Student: The target is a Peptidase S24/S26A/S26B/S26C domain-containing protein.

Target sequence: MKLDNFTFSELVAARVAELGGKVSVIEKQHGLKPDAIRNVIRSPEGAGPTLTRAKEICEALELDFYIGAKRPPEPSMPRSSHEKVQLLSDFAFVERFDVSLSAGPGANGDNARKLSPVSFRRDWLSEKGLLPDKCVVCSVGGNSMEPLLFEGDLVLLDRRQADLRDGQIYGVVDIEGDTRIKRIELIENGLLLRSENPDCPTELRQGEDANRVRIIGSLAWSGHSHDARKQKPRPAKHSRPMFKHNWI

Starting nanobody sequence: QVQLVESGGGLVQAGGSLRLSCAASGRISINYEMGWFRQAQGKEREFVATIDWGNGAKYYTNSVKGRFTISRDDATNTVYLQMNSLKPEDTAIYYCAAIDIFNLGGGYGNFDGAYWGQGTQVTVSS

None of these binders has been made or tested, so all structures and outcomes are predictions.

The first variant makes the replacements I101N and G105N in the binder's CDR3. How does it fare?

Tutor: Binder I101 lightly contacts target R159, V173 and I216, while G105 grazes target E176 and G177. The variant ranks far worse than the starting design and has no reliable bound structure. Losing either a hydrophobic side chain or glycine's flexibility could be responsible.

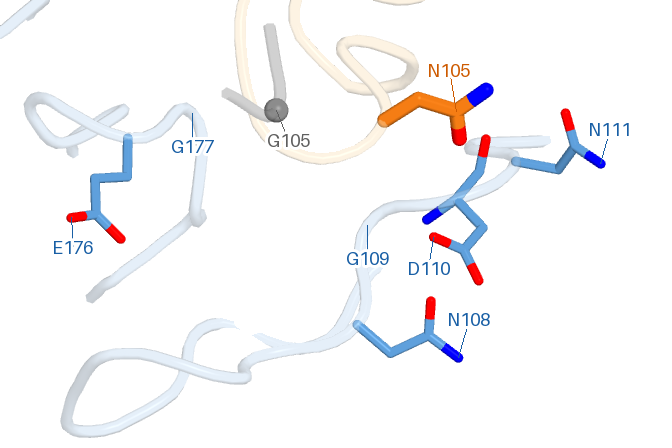
G105N is shown with the old residue in gray, the new in orange, and target residues, including E176 and G177, in blue. In every panel, a dashed line is a polar contact in that particular model; the description keeps to bonds found in a majority of the models.

Student: What about N31G in CDR1?

Tutor: Binder N31 rests against target F97. With glycine, the design is predicted to bind worse. It cannot be placed with confidence, perhaps because removing the side chain costs that contact and loosens the loop.

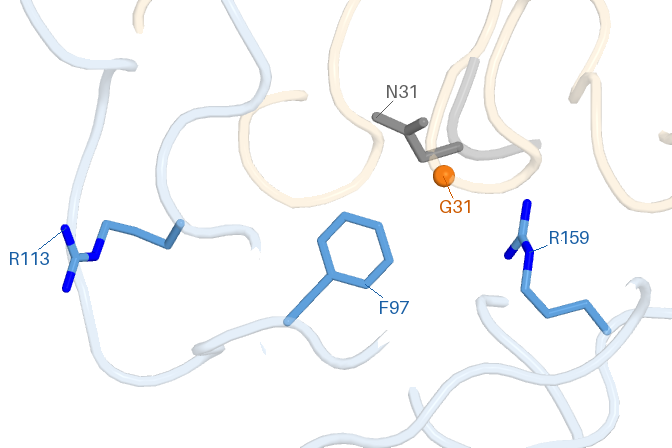
N31G is shown with target F97, R113 and R159.

Student: And its neighbor, I30S?

Tutor: Binder I30 hydrogen-bonds to target R159 through its backbone. This variant is expected to be a far stronger binder and becomes the running best. Serine keeps that bond, and the backbone of binder Y60 gains one to target N211. A small polar residue may suit this spot, though the local contacts do not explain so large a gain.

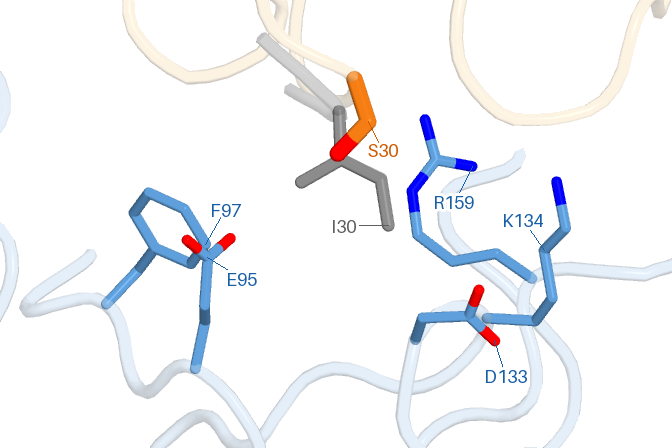
I30S is shown with target D133, K134 and R159.

Student: With S30 carried forward, what does G113V in CDR3 do?

Tutor: Binder G113 has no lasting contact with the target. The variant underperforms in silico by a wide margin. Valine has none either, but the binder shifts: despite new contacts elsewhere, its T50 and Y59 lose hydrogen bonds to target R214 and I215, respectively. Glycine may permit a loop shape that valine resists.

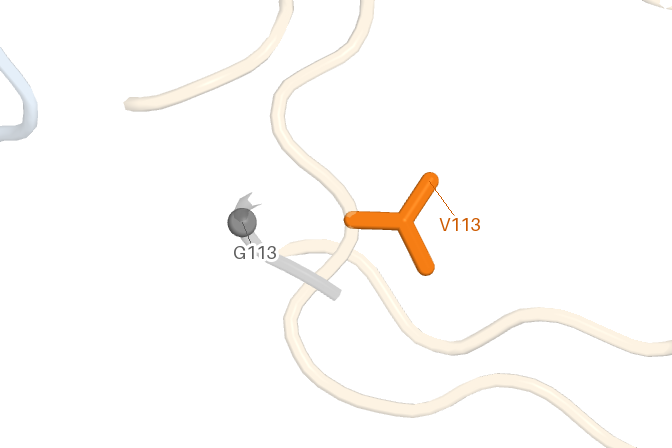
G113V is shown with the old binder laid onto the new pose and no target residue close enough to draw.

Student: How about G105L in the same loop?

Tutor: Binder G105 brushes target P105, G106, E176 and G177. Leucine ranks worse. It makes only glancing contact with target I175, E176, G177 and R212, although binder N103 gains a hydrogen bond to target N111. The added bulk probably finds no pocket to fill.

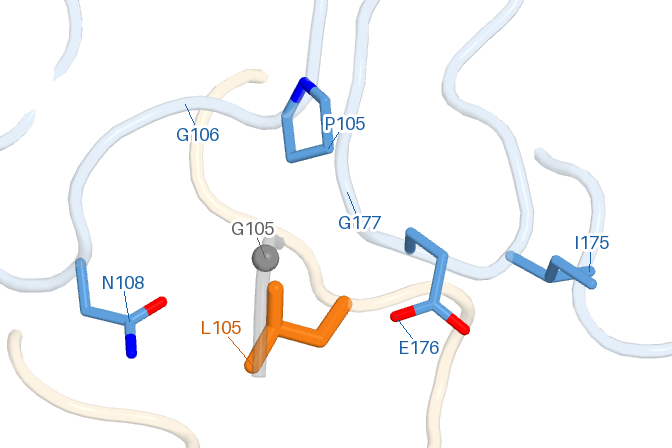
G105L is shown with target I175, E176 and G177.

Student: What happens with E33W in CDR1 and T50V in CDR2?

Tutor: Both old residues hold target R214, E33 by packing and a salt bridge, T50 by a hydrogen bond. The pair is predicted to bind far worse. The binder docks differently, with W33 against target K84 and V85, and V50 unengaged. Neither new side chain can accept a hydrogen bond from arginine, which likely undoes the original arrangement.

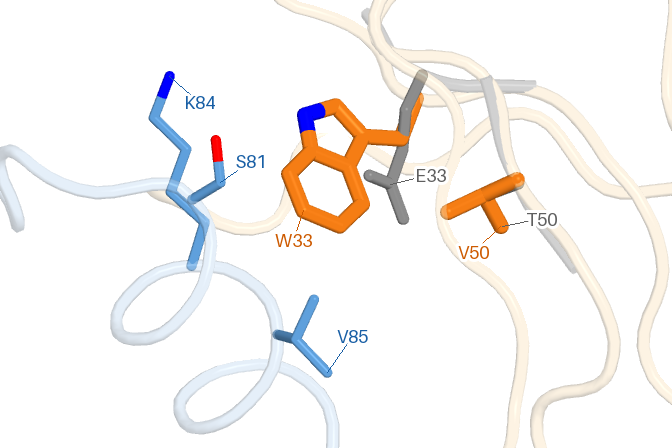
E33W and T50V are shown with target S81, K84 and V85, the old binder laid onto the new pose.

Student: And Y59P in CDR2 together with G105L?

Tutor: Binder Y59 lies against target R214 and hydrogen-bonds to the backbone of I215, while G105 has only its light contacts. This variant ranks far worse, and no dependable pose emerges. Since G105L alone costs less, proline probably adds harm by removing tyrosine's contacts and constraining the backbone.

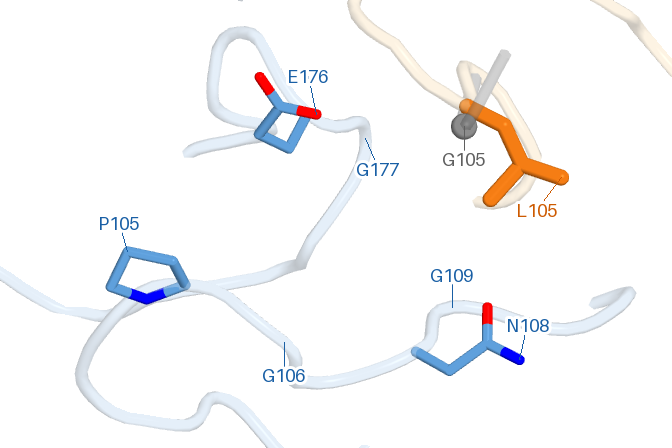
G105L is shown with target P105, G106, E176 and G177.

Student: What does N55Y in CDR2 do?

Tutor: Binder N55 hydrogen-bonds to the backbone of target R159. The tyrosine variant is expected to be a much weaker binder. Y55 makes extensive contacts, including packing with target L164, Y170 and I215 and hydrogen bonds to the backbone from A162 to L164. But the pose shifts and binder T50 loses its bond to target R214, so accommodating the ring may cost more than it gains.

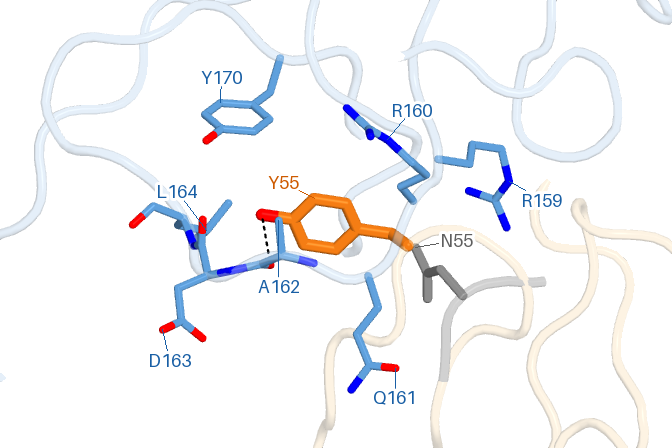
N55Y is shown with target R159, A162, L164 and Y170.

Student: What about N55E with F102T in CDR3?

Tutor: Binder N55 has that backbone partner, and F102 nestles against hydrophobic target F97, V99 and I216. In silico, the combination underperforms heavily. The binder relocates, with T102 on target M77 and E55 lacking a steady partner. Threonine is probably too small to replace the ring, and glutamate cannot donate a hydrogen bond as asparagine can, but their effects are not separable.

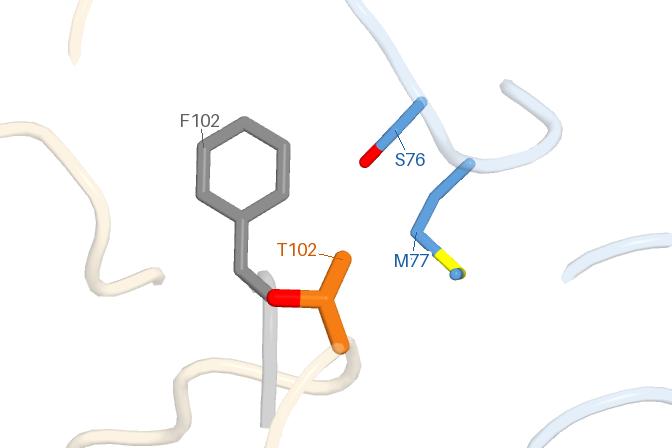
F102T is shown with target S76 and M77, the old binder laid onto the new pose.

Student: How do D100H and N103D in CDR3 fare?

Tutor: Binder D100 grazes target A112, and N103 sits against it. Far worse binding is predicted, with no trustworthy pose. Moving the negative charge along the loop may disturb it, but these modest contacts leave the result unexplained.

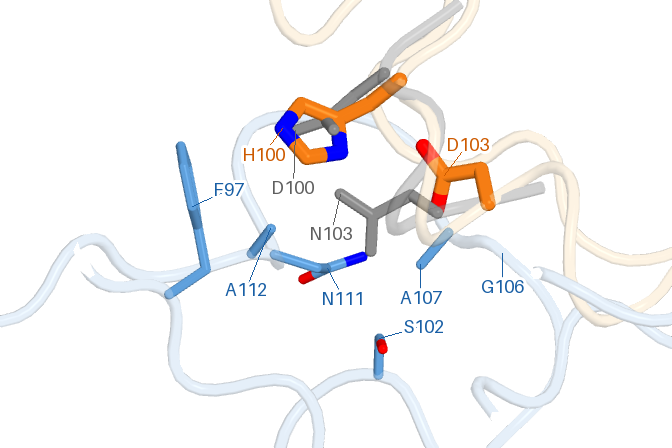
D100H and N103D are shown with target N111 and A112, the variant laid onto the earlier design's pose.

Student: And F102I with L104I?

Tutor: Binder F102 covers target F97, V99 and I216, and L104 touches target V173. The variant ranks far worse and cannot be docked reliably. Both positions stay hydrophobic, which suggests that shape matters: isoleucine branches close to the backbone and has no flat ring.

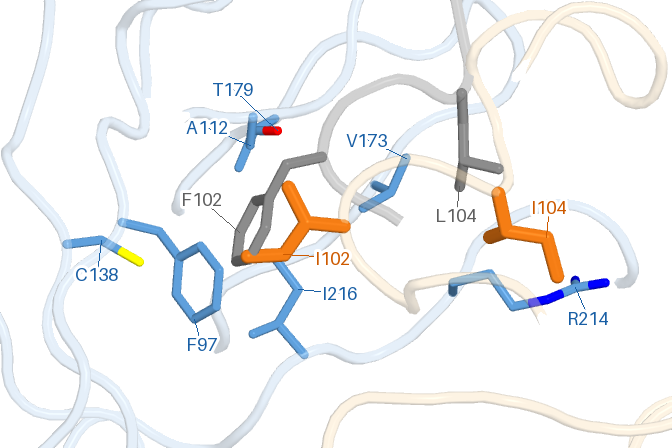
F102I and L104I are shown with target F97, V173 and I216.

Student: What about E33D with Y108R in CDR3?

Tutor: Binder E33 and Y108 both lean on target R214, adding a salt bridge and a hydrogen bond, respectively. A much weaker binder is expected. D33 keeps the salt bridge without the packing, and R108 finds no steady contact. The pose shifts, breaking framework hydrogen bonds to target E208 and N211. Aspartate's shorter reach or a positive charge near R214 could be to blame.

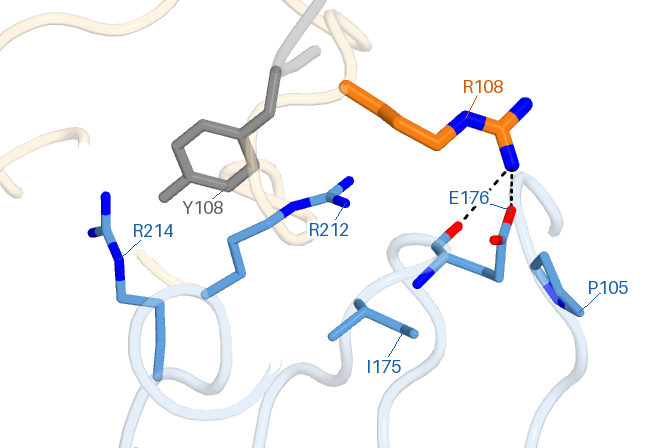
Y108R is shown with target E176, R212 and R214.

Student: What comes of A57R in CDR2 with L104A?

Tutor: Binder A57 has no stable target contact, and L104 meets target V173. This pair outperforms the running best in silico and takes its place. R57 hydrogen-bonds to the backbone of target A162 and lies along L164 and I215, while binder A104 now touches target R214. Arginine's reach plausibly adds a foothold, though either replacement could contribute.

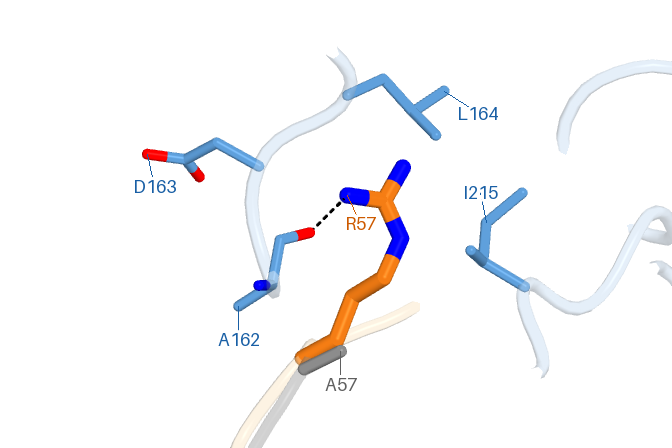
A57R is shown with target A162, D163, L164 and I215.

Student: From that design, what do S30I and A104L do?

Tutor: The backbone of binder S30 bonds to target R159, and A104 contacts target R214. Restoring the original residues gives a design predicted to bind worse. I30 keeps the bond and adds contact with target K134, while L104 reaches target V173 and R214. However, the pose shifts and binder N103 loses a hydrogen bond to target R113. The smaller pair may let the binder seat better, and it stays.

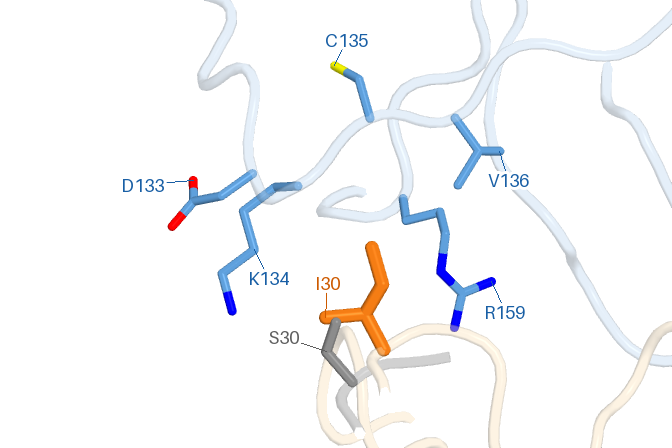
S30I is shown with target K134, V136 and R159.

Student: And Y108F with G109E in CDR3?

Tutor: Binder Y108 rests on target R212 and hydrogen-bonds to R214, while G109 has no consistent partner. The variant ranks better and becomes the running best. F108 has no steady contact, but E109 forms a salt bridge with target R212. Binder G106 also gains a backbone bond to that arginine, and I101 settles against target I216. The charge pairing is a likely contributor, though neither replacement appears alone.

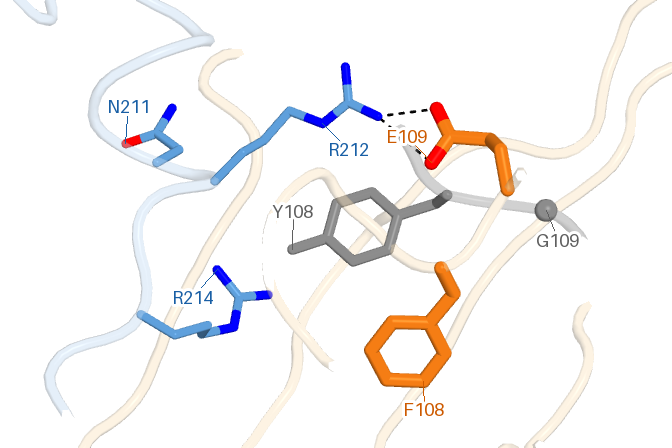
Y108F and G109E are shown with target N211, R212 and R214.

Student: Which design is best overall?

Tutor: The one carrying I30S, A57R, L104A, Y108F and G109E. It ranks far better than the starting design, and its interface is predicted with confidence.

Final sequence: QVQLVESGGGLVQAGGSLRLSCAASGRISSNYEMGWFRQAQGKEREFVATIDWGNGRKYYTNSVKGRFTISRDDATNTVYLQMNSLKPEDTAIYYCAAIDIFNAGGGFENFDGAYWGQGTQVTVSS

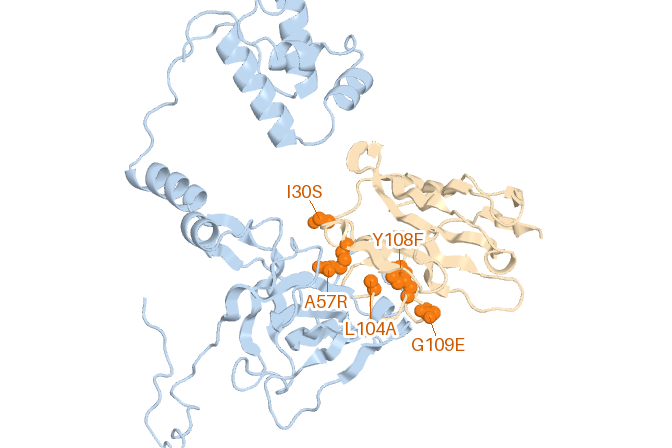
The final complex shows the target in pale blue, the binder in pale orange, and side chains that differ from the start as orange spheres.

Student: So what does this target want from a binder?

Tutor: The predictions favor acidic partners for its arginines: binder E33 for target R214, D52 for R159, and E109 for R212. Around target R214, they also favor the hydroxyl of binder T50 and the ring of Y59. Binder F102 supplies an aromatic face for target F97, V99 and I216, with hydrophobic I101 beside it.

Binder N55 and the long R57 provide hydrogen bonds to the target's backbone between R159 and A162, while framework residues Y60, T61, N62 and K65 engage target E208 and N211. Serine is preferred to isoleucine at binder position 30, asparagine to glycine at 31, and alanine is enough at 104.

The predictions argue against bulk at binder G105 and G113, tyrosine at 55, and combinations that remove E33 or the rings of Y59 and F102. They can also penalize extra contacts when those come with a shift that breaks existing hydrogen bonds.